# Nanobody mutations against an MmcQ/YjbR family protein

The target is an MmcQ/YjbR family DNA-binding protein from Phenylobacterium.

Target sequence: MATIDDVRRLALSLPETAEAPHFAKTSFRVSARIFATWADGQPLMLKLEPEDQANLVADDPARIAPVPGVWGRRGCTFIQLESLEPERLETLVRLAWAATAPKRLHKSLGRA

Starting nanobody, numbered sequentially along the chain: QVQLQESGGGLVQAGGSLRLSCAASGRTSSIDLMGWFRQAPGKEREFVAAIRWSGGITYDADSVKGRFAISRDNAKNTVYLQMNSLKPEDTAVYYCAASVLYFRGRYLRTKIYWGQGTQVTVSS

The structures and binding effects we discuss are all computed, and none has been tested experimentally.

## Around target Phe23 and Gln42

We begin with A97V, at the base of the binder's CDR3, which is predicted to strongly or at least plainly disfavor binding. In the reference, our best design so far, Ala97 rests against target Phe23. With valine, the model cannot place the binder reliably, so we have no new contacts to read. Perhaps the branched side chain crowds the ring. We keep alanine.

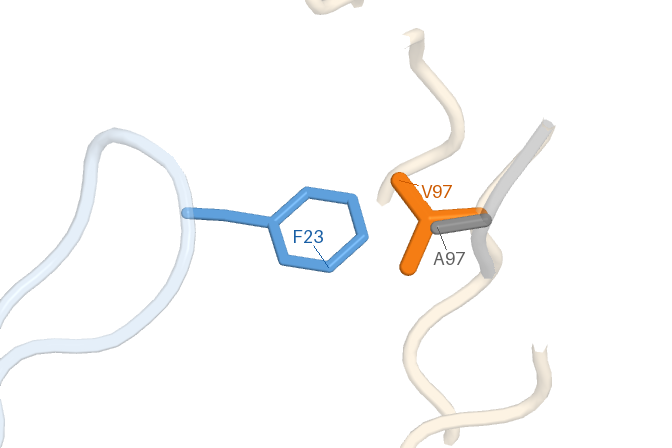
A97V laid onto the earlier design's pose beside target Phe23, with the old side chain gray, the new one orange and target residues blue. In every panel, a dashed line is a polar contact in that particular model; the text counts only contacts that most of the models share.

The R52N variant, in CDR2, is a keeper, predicted to bind better. Arg52 touches target Gln42 but brings its positive charge close to target Lys25. Asparagine keeps the Gln42 contact and drops the charge, which plausibly relieves repulsion. Binder Tyr59 also gains a contact with target Asp40 and a hydrogen bond to Gln42. This becomes the reference.

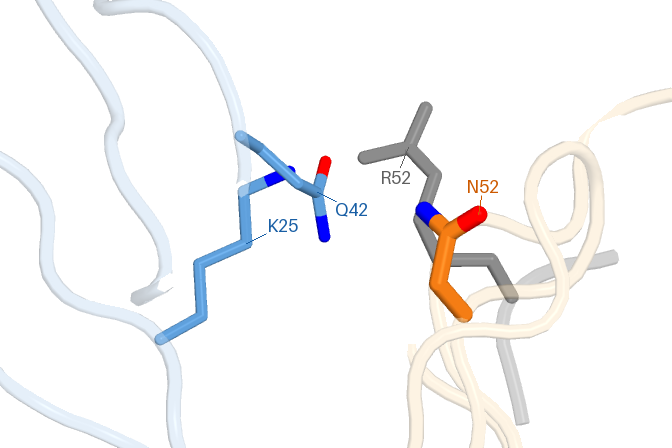
R52N with target Lys25 and Gln42.

When you put I112M into CDR3, predicted affinity holds. Ile112 lies against target His22 and Phe23, while methionine reaches only Phe23, and binder Ser99 loses its hydrogen bond to His22. A flexible hydrophobic chain seems adequate here, but with no gain, isoleucine stays.

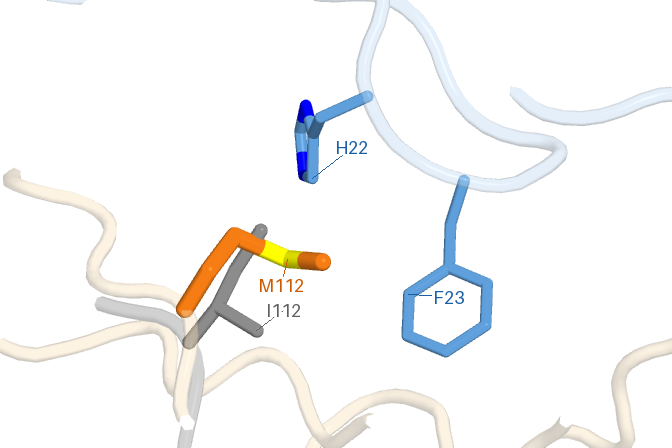
I112M with target His22 and Phe23.

## Along CDR3 and beside target Lys25

Y102S, in CDR3, is predicted to disfavor binding. Tyr102 only grazes target Trp71, and serine makes no lasting contact. The larger changes lie elsewhere: binder Tyr59 loses its contact and hydrogen bond with target Asp40, and binder Asp32 no longer nestles against target Lys25, although binder Arg106 gains a salt bridge to target Glu49. The effect may be indirect, through the shape of the loop.

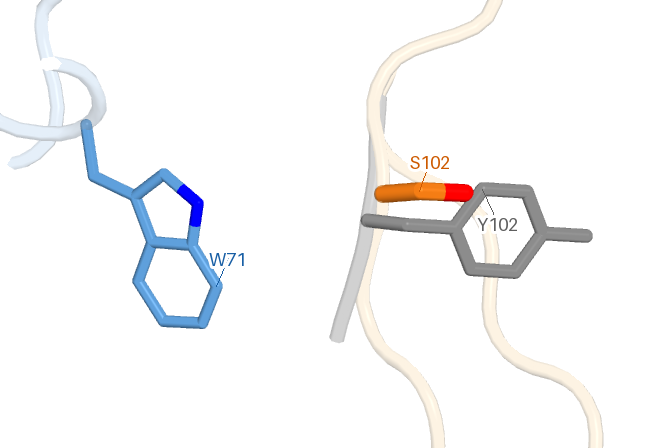
Y102S with target Trp71.

The Y102L variant gives no predicted gain and no loss. Leucine also gives up the faint touch on target Trp71, and binder Leu108 slips off that ring too. So tyrosine's own contact appears dispensable, though we have no reason to replace it.

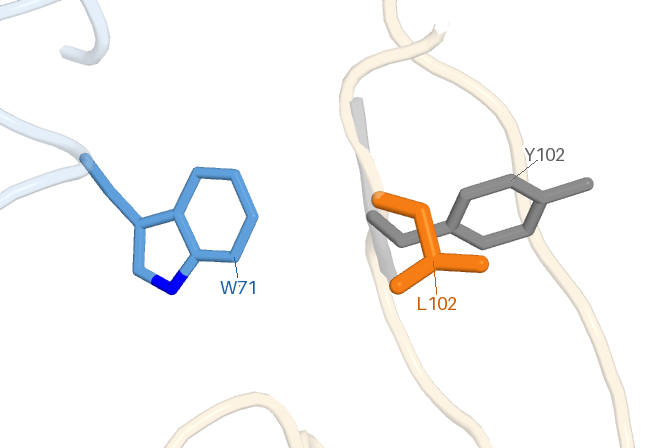
Y102L with target Trp71.

Put Y107T into CDR3, and predicted affinity falls. Tyr107 lies against target Arg33 and hydrogen-bonds to it; threonine keeps the contact without the bond. The Arg106 salt bridge to target Glu49 appears again, but binder Tyr59 loses contact with target Asp40, and binder Thr110 loses its hydrogen bond to target Arg29. A small side chain probably covers the long arginine less well than a ring does. Tyrosine stays.

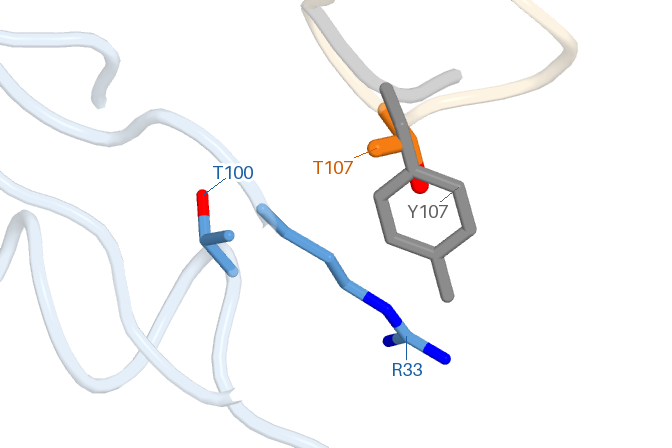
Y107T with target Arg33 and Thr100.

L33D, in CDR1, is expected to weaken binding. Leu33 sits against target Phe23 and Lys25. Aspartate still touches Phe23 and forms a salt bridge with Lys25, and binder Tyr107 picks up target Thr100. But contacts from binder Asp32, Tyr59 and Leu108 drop away. Burying a carboxylate beside an aromatic ring likely costs more than the salt bridge returns, so we keep leucine.

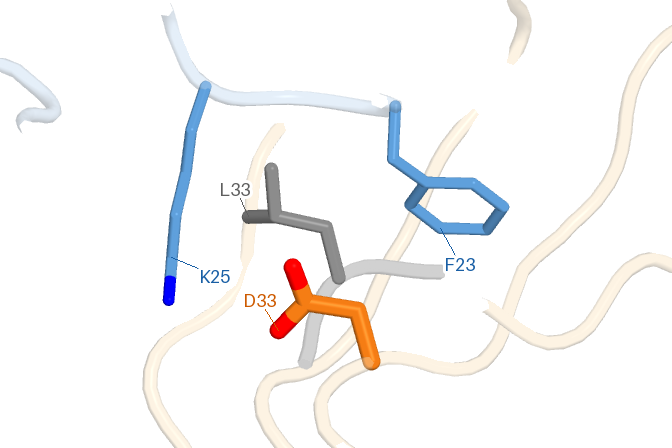
L33D with target Phe23 and Lys25.

The Y102W variant is one to drop, predicted to bind worse. Like tyrosine, tryptophan merely brushes target Trp71. Binder Tyr107 gains target Thr100, but we see the same losses at binder Asp32 and Tyr59 as with serine. Position 102 may need a medium-to-large side chain short of tryptophan's bulk, though its direct contacts do not explain why.

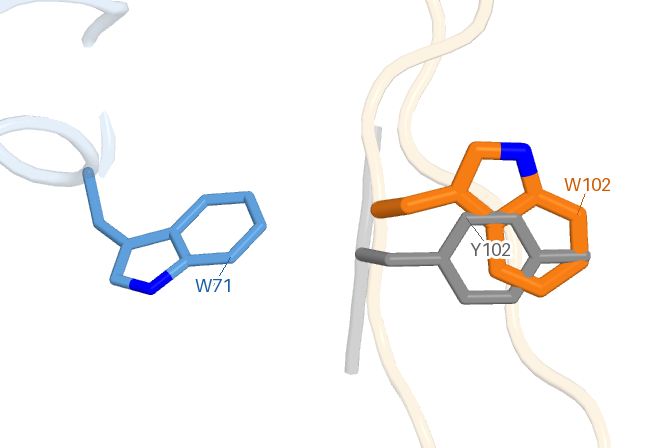
Y102W with target Trp71.

## Near target Trp71, Asp40 and His22

When you put L108Y into CDR3, predicted affinity falls sharply. Leu108 fits against target Ile34 and Trp71, a hydrophobic spot that suits its chemistry. The tyrosine variant yields no trustworthy complex. A longer, rigid ring with a polar tip may simply not fit there, and leucine remains.

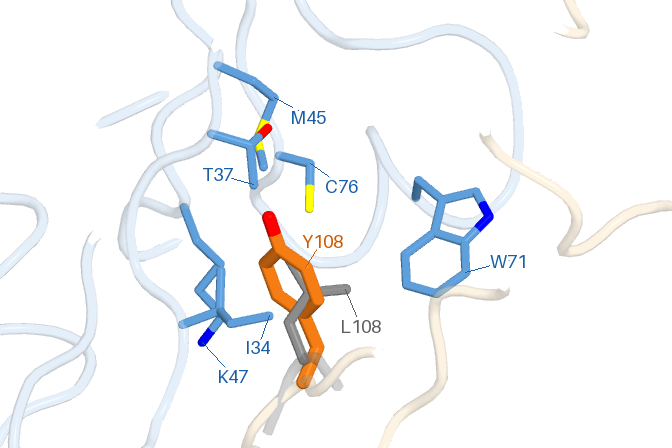
L108Y with target Ile34, Met45, Lys47, Trp71 and Cys76.

Y59S, in CDR2, is predicted to strongly disfavor binding. Tyr59 spans target Ala24, Ala39 and Asp40, and hydrogen-bonds to Gln42 and the Asp40 backbone. Serine manages only a glancing touch on Ala24, and binder Thr110 loses its bond to target Arg29. Both residues carry a hydroxyl, but presumably it takes the ring to cover this surface and deliver that group. We keep tyrosine.

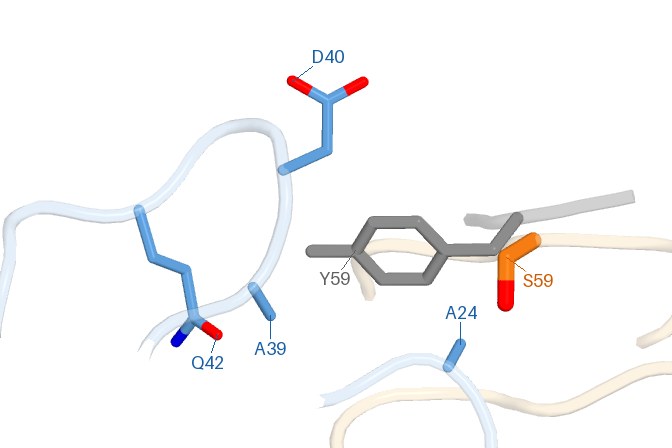
Y59S with target Ala24, Ala39, Asp40 and Gln42.

The F103Y variant, in CDR3, is another to drop, with far worse predicted binding. Phe103 tucks among target Lys47, Trp71, Arg74 and Cys76. Add just a hydroxyl, and the model no longer settles on a binding position. I would infer a snug site with no room, or no partner, for that oxygen.

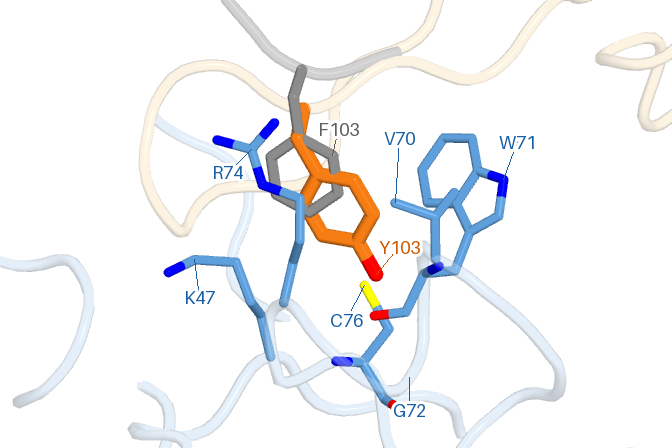
F103Y laid onto the earlier design's pose, with target Lys47, Trp71, Arg74 and Cys76.

Put I112W into the binder, and predicted affinity drops steeply. Isoleucine contacts target His22 and Phe23, whereas with tryptophan the placement of the binder becomes uncertain. Since methionine is tolerated, the likely problem is the broad, rigid ring. Isoleucine stays again.

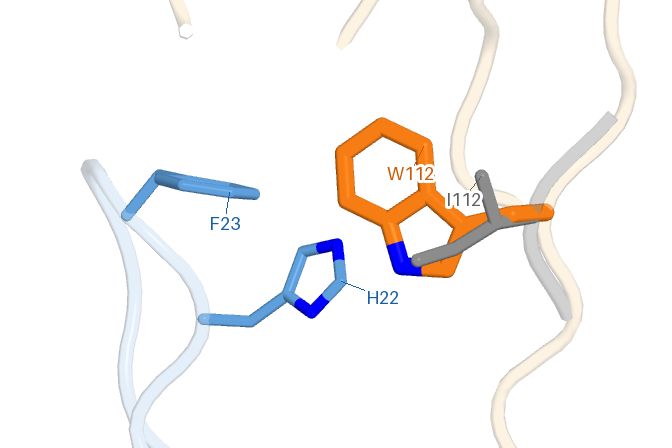
I112W with target His22 and Phe23.

## CDR3 across target Phe23 to Ile34

T110E, in CDR3, is predicted to favor binding. Thr110 hydrogen-bonds to target Arg29 and touches target Ile34. Glutamate instead forms salt bridges with target Lys25 and Arg29, and a hydrogen bond to target His22. Around it, binder Ser99 switches its hydrogen bond from His22 to Lys25, binder Leu108 pairs backbone to backbone with Ile34, and binder Tyr107 reaches target Thr100. Binder Asp32 and Leu33 lose some contact, but a long acidic side chain between basic residues plausibly outweighs that. This is our new reference.

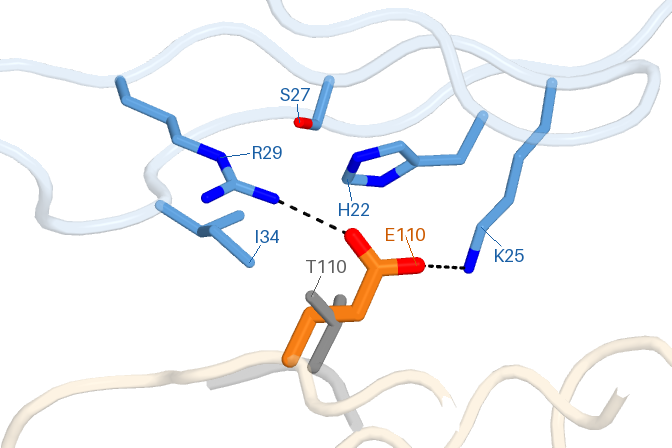
T110E with target His22, Lys25, Arg29 and Ile34.

The A97L variant is predicted to bind worse, and we drop it. Leucine fails to keep alanine's contact with target Phe23. Binder Ser99 and Ile112 lose that ring as well, and framework Phe47 loses target Ala24. Together with valine, this suggests that extra bulk at position 97 keeps Phe23 from seating.

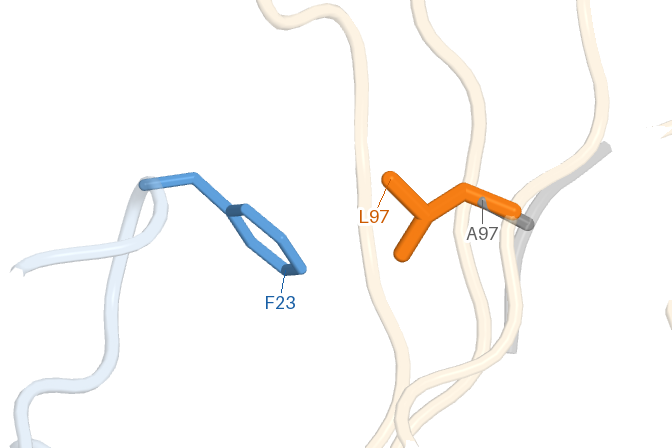
A97L with target Phe23.

When you put R109Y into CDR3, predicted affinity rises. Arg109 hardly reaches target Ile34, while tyrosine settles against target Arg33, and the other contacts are unchanged. The benefit could come from that new contact, from removing a positive charge near a basic surface, or both. We carry it forward as the reference.

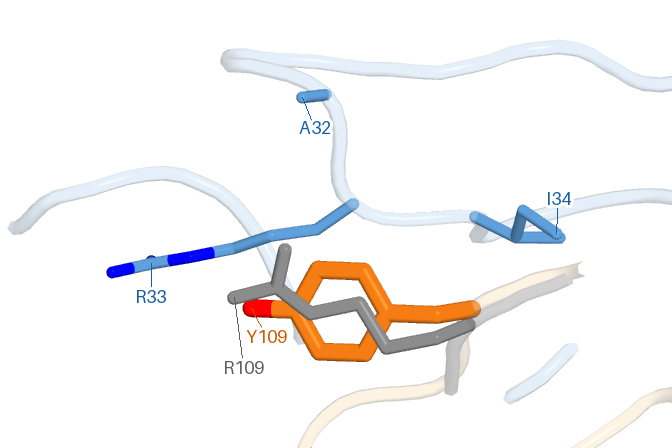
R109Y with target Ala32, Arg33 and Ile34.

## Beside target Gln42, Lys25 and Arg33

G55S, in CDR2, has a neutral predicted influence on binding. Glycine makes no persistent contact, and serine only skims target Gln42. Binder Glu110 trades close contact with target His22 for a hydrogen bond. This position seems peripheral, and glycine stays.

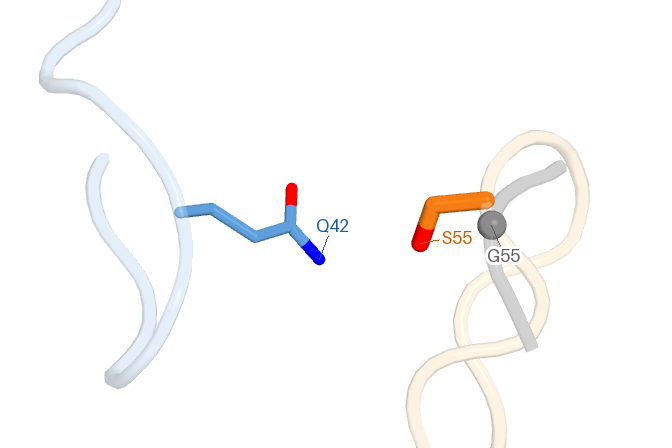
G55S with target Gln42.

The L33V variant brings neither predicted gain nor loss. Valine preserves leucine's contacts with target Phe23 and Lys25. Binder Arg106 loses a hydrogen bond to the backbone of target Ala99, but also moves away from the like charge of target Lys47. Recalling aspartate, hydrophobic character seems to matter more here than exact size. The reference stands.

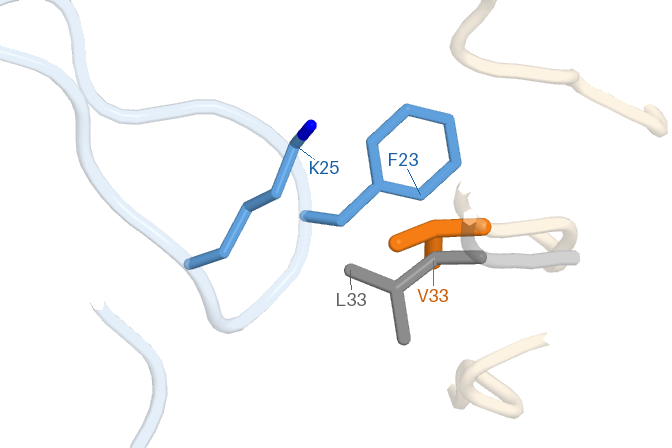
L33V with target Phe23 and Lys25.

Put Y109L into the binder, and predicted affinity holds. Leucine leans on target Arg33 as tyrosine does, while binder Phe103 gains contact with target Lys47 and binder Glu110 loses it with target His22. Apparently a sizable uncharged side chain suffices, aromatic or not. We retain tyrosine.

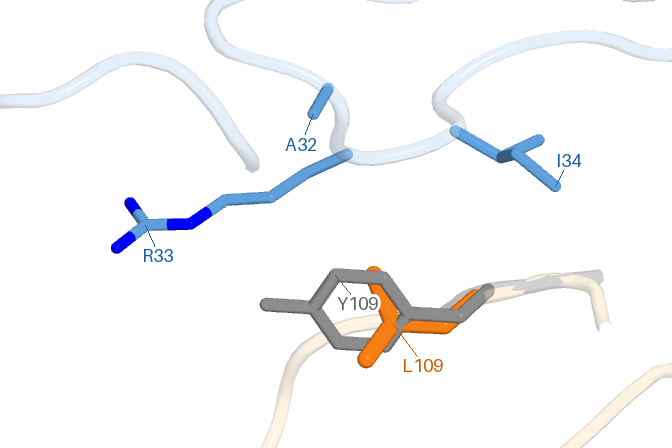
Y109L with target Ala32, Arg33 and Ile34.

Y107F is also predicted to leave binding about the same. Both rings lie against target Arg33 and Thr100, and in this reference tyrosine no longer hydrogen-bonds to Arg33. Set beside threonine, this points to the ring as the useful part. The reference is unchanged.

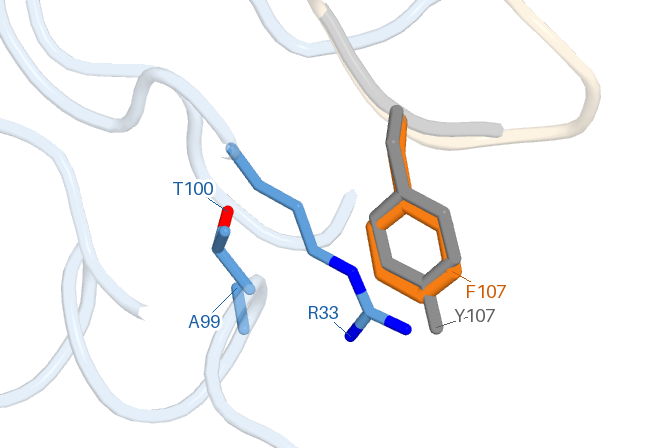
Y107F with target Arg33, Ala99 and Thr100.

## The whole interface

The best design carries R52N, T110E and R109Y. Its interface is modeled with confidence, and it is predicted to bind far better than the starting nanobody.

Final sequence: QVQLQESGGGLVQAGGSLRLSCAASGRTSSIDLMGWFRQAPGKEREFVAAINWSGGITYDADSVKGRFAISRDNAKNTVYLQMNSLKPEDTAVYYCAASVLYFRGRYLYEKIYWGQGTQVTVSS

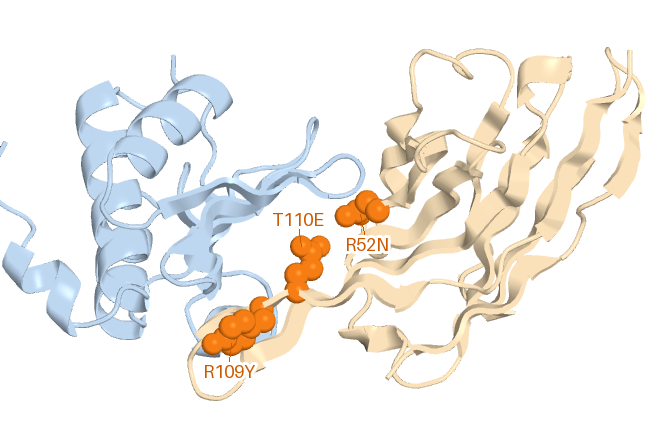
The final complex, with the target pale blue, the binder pale orange and side chains that differ from the start as orange spheres.

So what does this target want? The predictions favor a close hydrophobic fit around target Phe23, supplied by binder Phe37 and Phe47, a small alanine at 97, and aliphatic side chains at 33 and 112. At target Trp71 they favor binder Phe103 and Leu108, with Leu101 alongside. At target Asp40 and Gln42 they favor binder Tyr59, with both its ring and its hydrogen bonds.

The basic parts of the target need matching chemistry. The predictions favor glutamate at binder position 110 between target Lys25 and Arg29, neutral asparagine at 52, and, against target Arg33, a ring at 107 and a sizable uncharged residue at 109.

They argue against arginine at binder positions 52 and 109, aspartate at 33, added bulk at 97, tyrosine at 103 or 108, and tryptophan at 112. They also disfavor shrinking Tyr59 or Tyr107, and putting serine or tryptophan at 102, even though that position scarcely meets the target.